Nanobody substitutions against an AraC family regulator

A tryptophan near the start of the chain marks this site on the target, an AraC family transcriptional regulator from Burkholderiaceae. All structures and outcomes here are computed, and none has been tested experimentally.

Target sequence: MPSGWLALAADARLGPSVQAVLQAPEKPWTVESLGDTSAMSRATYARHFRERAGMSVGAFVAQIRMMHACALLQDTQRGQAEIGQAVGYQSEAAFGKAFRAVLGTTPGRWRRAQRES

Starting nanobody: QVQLVETGGGLVQAGGSLRLSCAASGNISRINIAGWFRQAPGKQRELVAAINMFGNTGYADSVKGRFTISRDNTKGSVYLQMNSLKPEDTAVYYCAANRPGSSIGSFDYWGRGTQVTVSS

This is the structural model for those sequences.
């Protein structure tokens, strides 16, 4: 049975925190701050999130950030460091590592592939 | 411009199966999120299933274990396999998507819908 972070929007208790990340993925979200938006303790939030989404909160935030980054890579000429900062990473190296972990390629290579398609 | 066309709706007996298809056409290079919504008479439109560009899926509680969303990354087509259908699943089903550059929490494109009717 596939699980998914998108089903979280329908979850009465987790939905508000999911919407908060979707609206502002660059913010320094933590399990604690997201738990606060859902009226749950940190431990309860992390457990419920993993059960419903099938992934950690950190992995979820990373995926949302990469979706935003991909849109910026495709639609703008902004540099990778600038895009990384815009989606919440403190350095180009951290952004590149996260991008490779989620997308399986580098931001530059990904951008070129989209423009050649 | 992206245009979405749903097919595969119809009449089916309870316990049966249907597969909905959503064909995307026009200026579509990549969809961040695609999904299926449904609306029964007199009710608000509700999200049924969604899939993102990474293949992660999400389902409404009422359809978990019975419905499966998938996409063809090459064509951008989106499918909804509906098994173990119940009369409560009767609704107009809409395909929806957002485009690159849009907010990932919004849906910019909608199909006209396809009727699914489940008889008892």
């Amino acid at each position: 049975m596939p699980s998914g972070w998108l089903a979280l929007a329908a979850d009465a208790r987790l939905g508000p925190s999911v919407q908060a990340v979707l609206q502002a993925p660059e913010k320094p979200w933590t399990v604690e701050s997201l738990g606060d938006t859902s009226a749950m303790s940190r431990a309860t939030y992390a457990r419920h999130f993993r059960e419903r989404a099938g992934m950690s909160v950190g992995a979820f935030v990373a995926q949302i950030r990469m979706m935003h980054a991909c849109a910026l890579l495709q639609d703008t000429q902004r540099g990778q460091a600038e895009i990384g900062q815009a989606v919440g990473y403190q350095s180009e190296a951290a952004f590149g590592k996260a991008f490779r972990a989620v997308l399986g390629t580098t931001p530059g290579r990904w951008r070129r592939a989209q423009r050649e398609s | 411009q992206v245009q979405l066309v749903e097919t595969g709706g119809g009449l089916v007996q309870a316990g049966g199966s249907l597969r909905l298809s959503c064909a995307a056409s026009g200026n579509i290079s990549r969809i961040n999120i695609a999904g299926w919504f449904r609306q029964a008479p007199g009710k608000q439109r509700e999200l049924v299933a969604a899939i993102n560009m990474f293949g992660n899926t999400g389902y409404a509680d009422s359809v978990k274990g019975r419905f499966t969303i998938s996409r063809d990354n090459t064509k951008g087509s989106v499918y909804l396999q509906m098994n173990s259908l119940k009369p409560e699943d009767t609704a107009v089903y809409y395909c929806a998507a957002n485009r690159p550059g849009s907010s990932i929490g919004s849906f910019d494109y909608w199909g006209r819908g396809t009727q699914v009717t489940v008889s008892s």

Residues are numbered sequentially along each chain, not by an antibody scheme. Every substitution is in the nanobody, whose binding loops are CDR1, CDR2 and CDR3. The starting design cannot be placed reliably on the target.

1. Would a variant with F54L in CDR2 and I104V in CDR3 outcompete the starting design? No, it is predicted to lose. Both hydrophobic side chains shrink, but neither design has a dependable pose, so contacts cannot explain the loss.

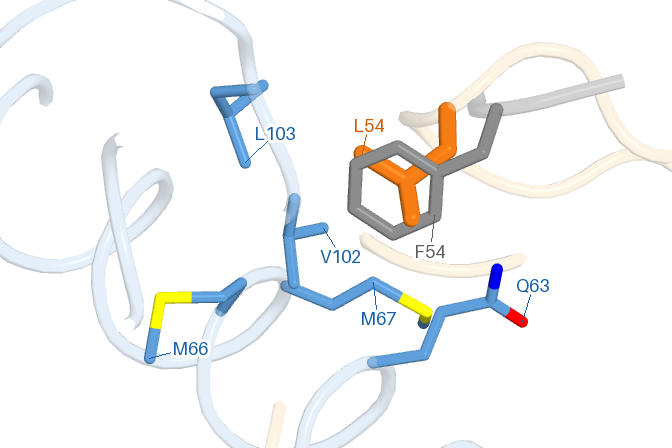
F54L with target Q63, M66, M67, V102 and L103, showing the old side chain in gray, the new in orange and target residues in blue. In every panel, a dashed line is a polar contact in that particular model; the text counts only contacts that most of the models share.

2. Say we engineer I51A and G58L into CDR2: gain, loss, or no real change in binding? No real change is predicted. One position sheds hydrophobic bulk and the other adds it, while the pose remains uncertain. The starting design stays.

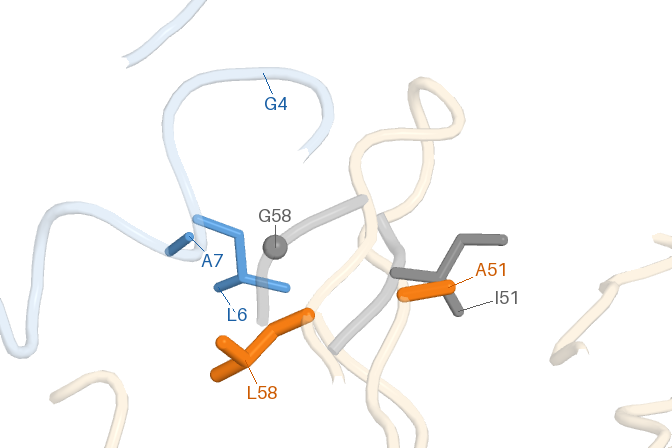
G58L and I51A with target G4, L6 and A7.

3. With S29D in CDR1 and G101R in CDR3, is binding tightened or loosened? Seemingly neither, as modelled. Adding a negative and a positive charge leaves the nanobody's placement unresolved, and neither substitution is kept.

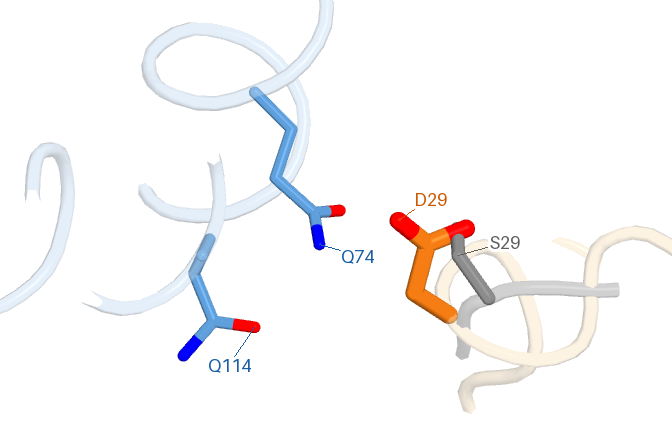
S29D with target Q74 and Q114.

4. Does the G58D variant outperform the starting design? Yes, it is predicted to bind better. A credible pose emerges, with the CDR2 aspartate against target P2, G4, W5 and L6, hydrogen bonding to the backbone of the last three. Backbone NH groups are often exposed where a helix begins, so the carboxylate plausibly caps this one. This becomes the best design so far.

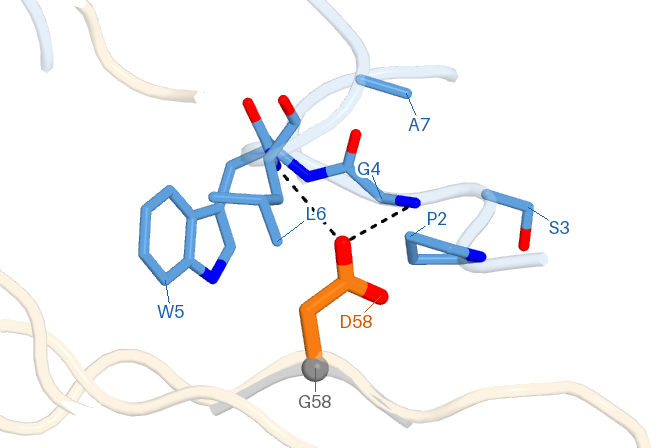
G58D with target P2 through A7, the two binders superimposed.

5. If I introduce R30Y and N32E in CDR1 with A50L and M53R in CDR2, does binding go down? Yes, predicted binding drops sharply, and the pose becomes unreliable. Beforehand, R30 forms a salt bridge with target D75, A50 grazes target W5 and L6, N32 meets target M67, and M53 meets target M67 and C70. New charges may suit that nonpolar patch poorly, though no substitution is isolated. All are discarded.

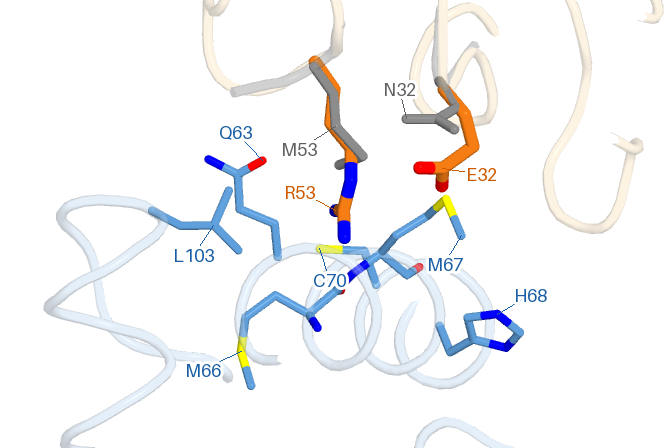
M53R and N32E on the earlier pose, with target M66, M67 and C70.

6. Would a variant with R30L in CDR1 and P100I in CDR3 outcompete the best design so far? Yes, it is expected to, and both are kept. Position 30 trades its salt bridge for packing against target Q74. Where P100 meets only target M67, isoleucine also reaches target A71 and W110, although binder N32 eases away from M67. Broader hydrophobic coverage may outweigh the losses, but the credit belongs to the pair.

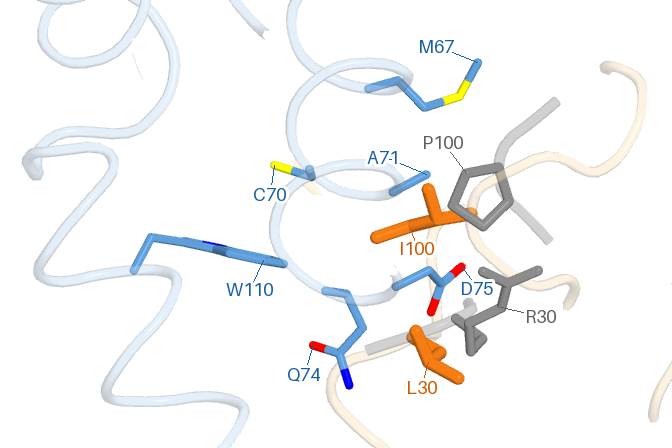
P100I and R30L with target M67, A71, Q74, D75 and W110.

7. Say we engineer D58G into CDR2: gain, loss, or no real change? A predicted loss, so D58 stays. Glycine merely brushes target S3, giving up the hydrogen bonds to the backbone of target G4, W5 and L6. Binder T57 also loses its backbone bond to target W5. New packing elsewhere does not compensate, which supports the aspartate's role as an anchor.

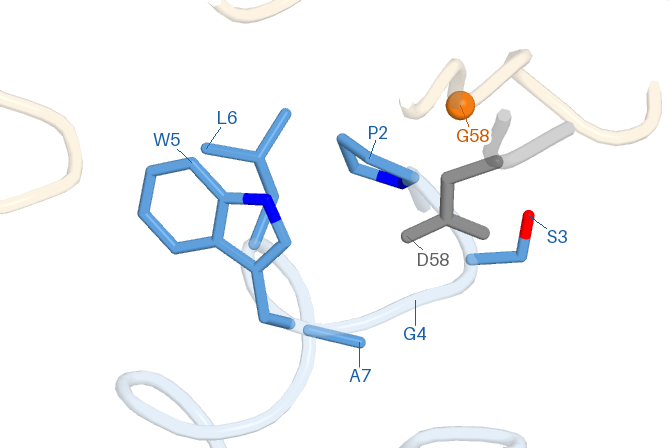
D58G with target P2 through A7.

8. With N32S in CDR1, N52I and Y59F in CDR2, and I100Q in CDR3, is binding tightened or loosened? Greatly loosened, by prediction, with no trustworthy pose left. N32 and Y59 start with only marginal contacts, whereas N52 rests on target W5 and I100 on target M67, A71 and W110. Polar glutamine may fit that last patch badly, but any of the four could contribute. None is kept.

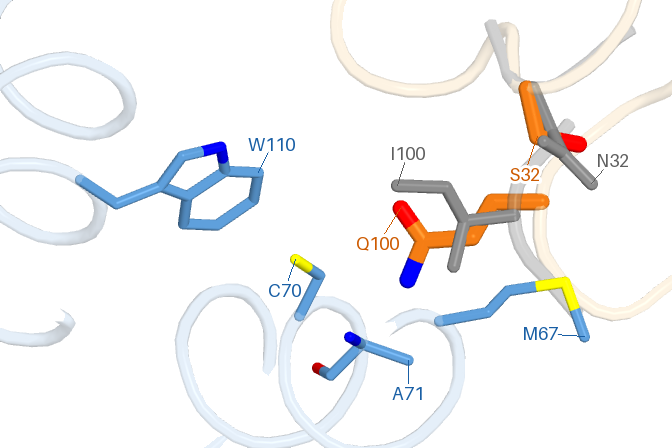
I100Q and N32S on the earlier pose, with target M67, C70, A71 and W110.

9. Does the L30I variant outperform the best design so far? No, they are predicted to perform alike. Either side chain lies against target Q74, suggesting that this CDR1 contact is indifferent to branching. L30 stays.

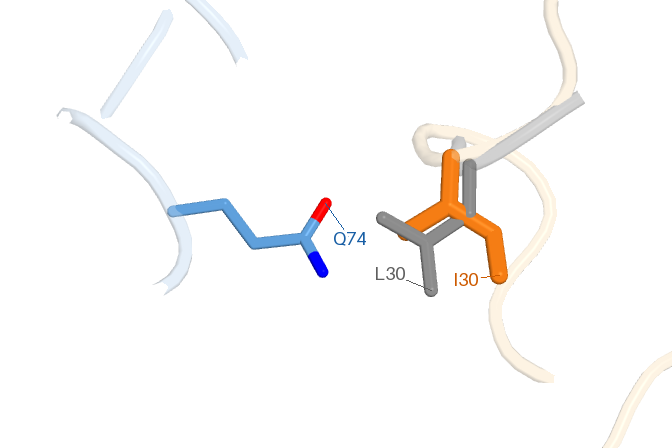
L30I with target Q74.

10. If I introduce A50N in CDR2, does binding go down? No, predicted binding rises greatly, and N50 is carried forward. Alanine skims target W5 and L6, and asparagine only skims L6, so direct contacts do not explain the gain. Shifts elsewhere might: binder F54 gains target W5, M53 gains target M67, and I33 moves from target W5 to L6. Binder L47 and N52 meanwhile release target P2 and W5, respectively.

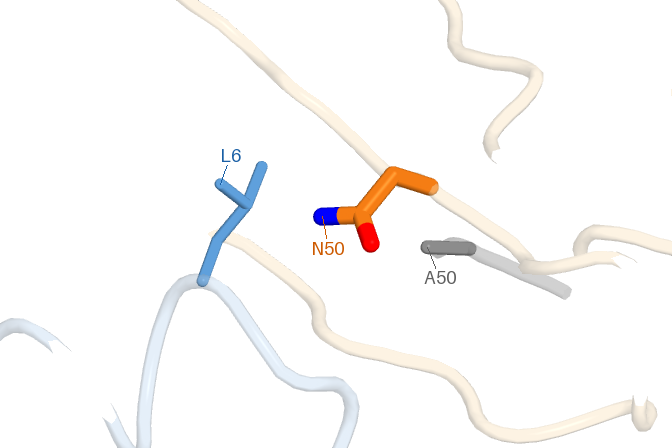
A50N with target L6.

11. Would a variant with N32I and A34M in CDR1 outcompete the best design so far? No, it is predicted to lose heavily, and is dropped. Position 32 goes from light contact with target W5 and M67 to firmer contact with M67, while position 34 has no stable partner either way. Binder S29 and N52 gain contacts, but R99 loses a salt bridge to target D75 and I100 leaves target C70. The added bulk may disturb how CDR3 sits.

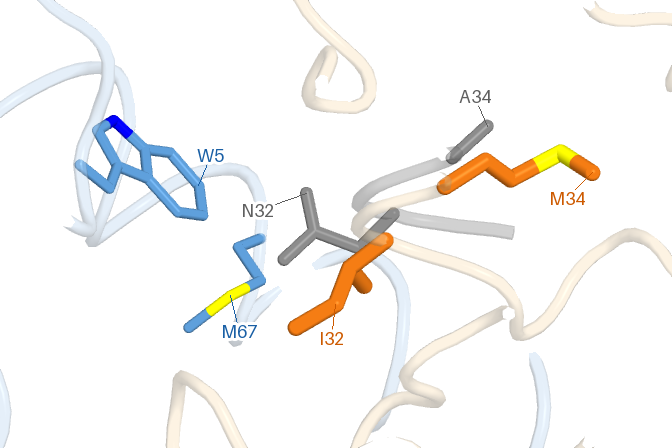
N32I and A34M with target W5 and M67.

12. Say we engineer L30S and A34M into CDR1, and S103N and G105L into CDR3: gain, loss, or no real change? A predicted gain, and all four are kept. Where glycine only grazes target L6, L105 covers target L6, A9 and A10, a nonpolar surface suited to leucine. Binder N103 newly brushes target Q19, and M34 still lacks a steady contact. Position 30 releases target Q74, which binder S29 picks up along with a hydrogen bond to target D75. The leucine is a plausible contributor, but is not tested alone here.

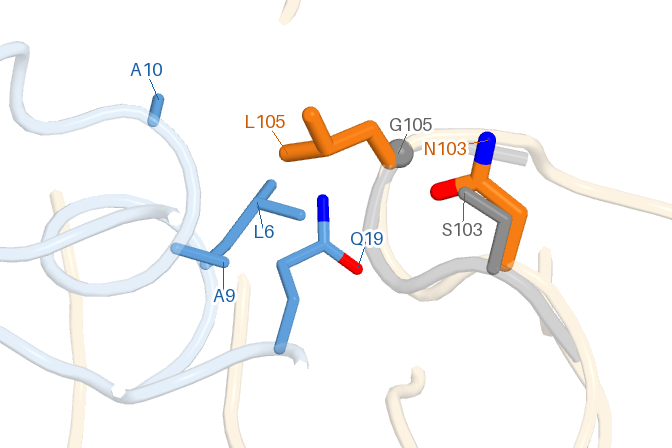
G105L and S103N with target L6, A9, A10 and Q19, the two binders superimposed.

13. With I100L in CDR3, is binding tightened or loosened? Loosened, according to the prediction, so I100 stays. Both isomers meet target M67 and H68, leaving no obvious local explanation. Binder N32 does lose target W5, so the altered branching may affect the neighboring loop.

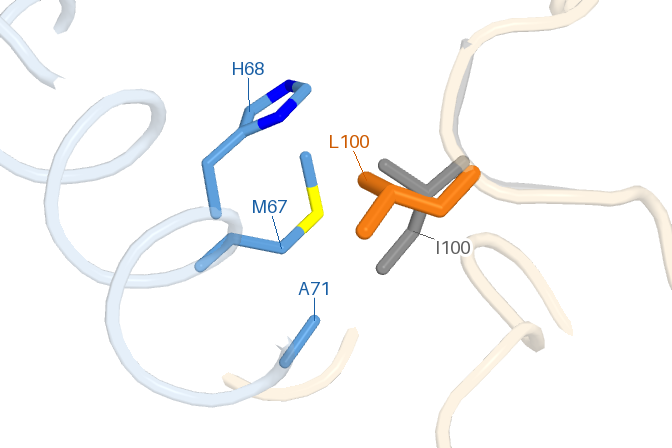
I100L with target M67, H68 and A71.

14. Does the L105M variant outperform the best design so far? No, it is predicted to underperform, and L105 stays. Methionine keeps target L6 but misses A9 and A10, suggesting that branched leucine fits this helix better. Away from CDR3, binder S29 swaps target Q74 and D75 for Q114 and S117, and N32 loses target W5.

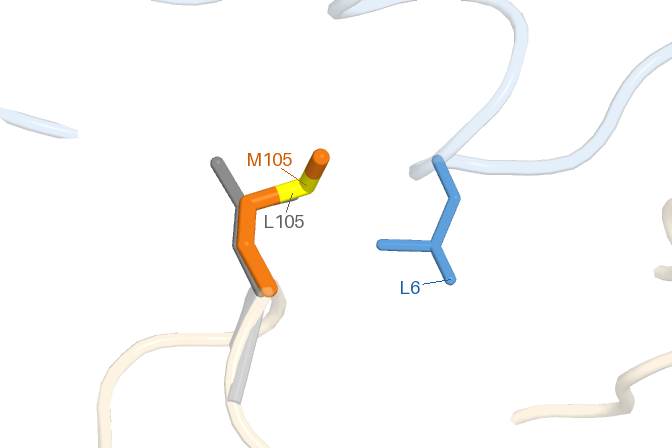
L105M with target L6, the two binders superimposed.

15. If I introduce M53L in CDR2, does binding go down? Yes, predicted binding falls steeply, so M53 stays. Methionine lies against target M67 and C70, while leucine holds no lasting contact. Other contacts shift too, with binder S29 leaving target Q74 and D75. Hydrophobicity alone seems insufficient here, and methionine's longer, flexible chain may supply the necessary reach.

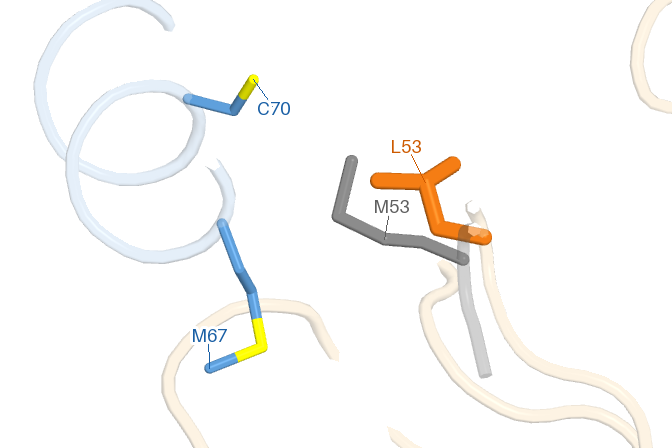
M53L with target M67 and C70.

16. Would the M53E variant outcompete the best design so far? No, it is expected to lose by a wide margin, and is discarded. The nanobody can no longer be placed with confidence. Glutamate has roughly methionine's length, but burying its charge against target M67 and C70 is probably costly.

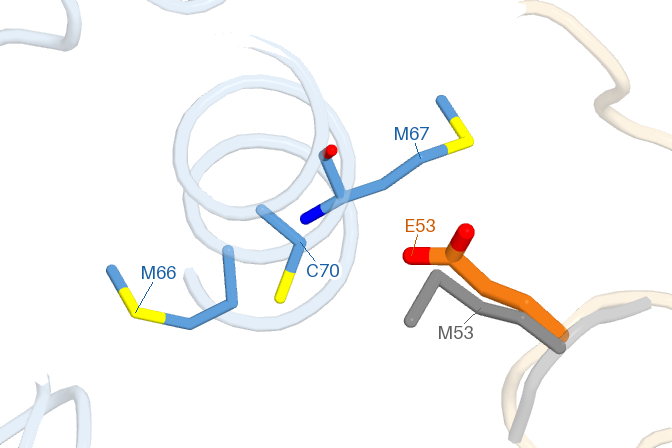
M53E on the earlier pose, with target M66, M67 and C70.

The best design overall is variant 12, which differs from the start by R30S, A34M, A50N, G58D, P100I, S103N and G105L. It has a confidently modelled interface and is predicted to bind far better than the starting nanobody.

Final nanobody: QVQLVETGGGLVQAGGSLRLSCAASGNISSINIMGWFRQAPGKQRELVANINMFGNTDYADSVKGRFTISRDNTKGSVYLQMNSLKPEDTAVYYCAANRIGSNILSFDYWGRGTQVTVSS

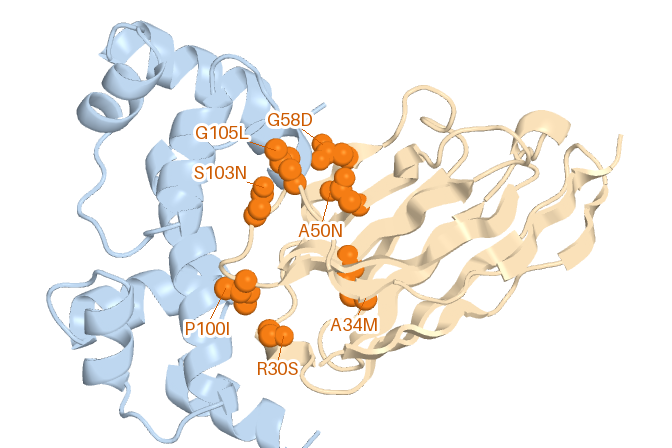
The final complex, with the target pale blue, the nanobody pale orange and side chains that differ from the start as orange spheres.

The predictions favor a binder that combines a polar anchor with closely fitted hydrophobic side chains. Aspartate at 58 supplies the anchor, hydrogen bonding to the backbone of target G4 and A7 in the final complex. Methionine at 53 covers target M67 and C70, isoleucine at 100 meets target M67 and H68, and leucine at 105 spans target L6, A9 and A10. Asparagine is strongly favored over alanine at 50, beside target L6, possibly for indirect reasons.

Target W5 is surrounded by binder N32, I33, N52, F54, N56 and I104, with the F54 ring also reaching target Q63, M67, V102 and L103. None of these binder positions is tested alone, so their individual worth is uncertain. Position 30 appears tolerant.

The predictions argue against removing the aspartate at 58, placing a charge at 53, or treating similar hydrophobic residues as interchangeable: leucine is favored over methionine at 105, yet disfavored at both 53 and 100.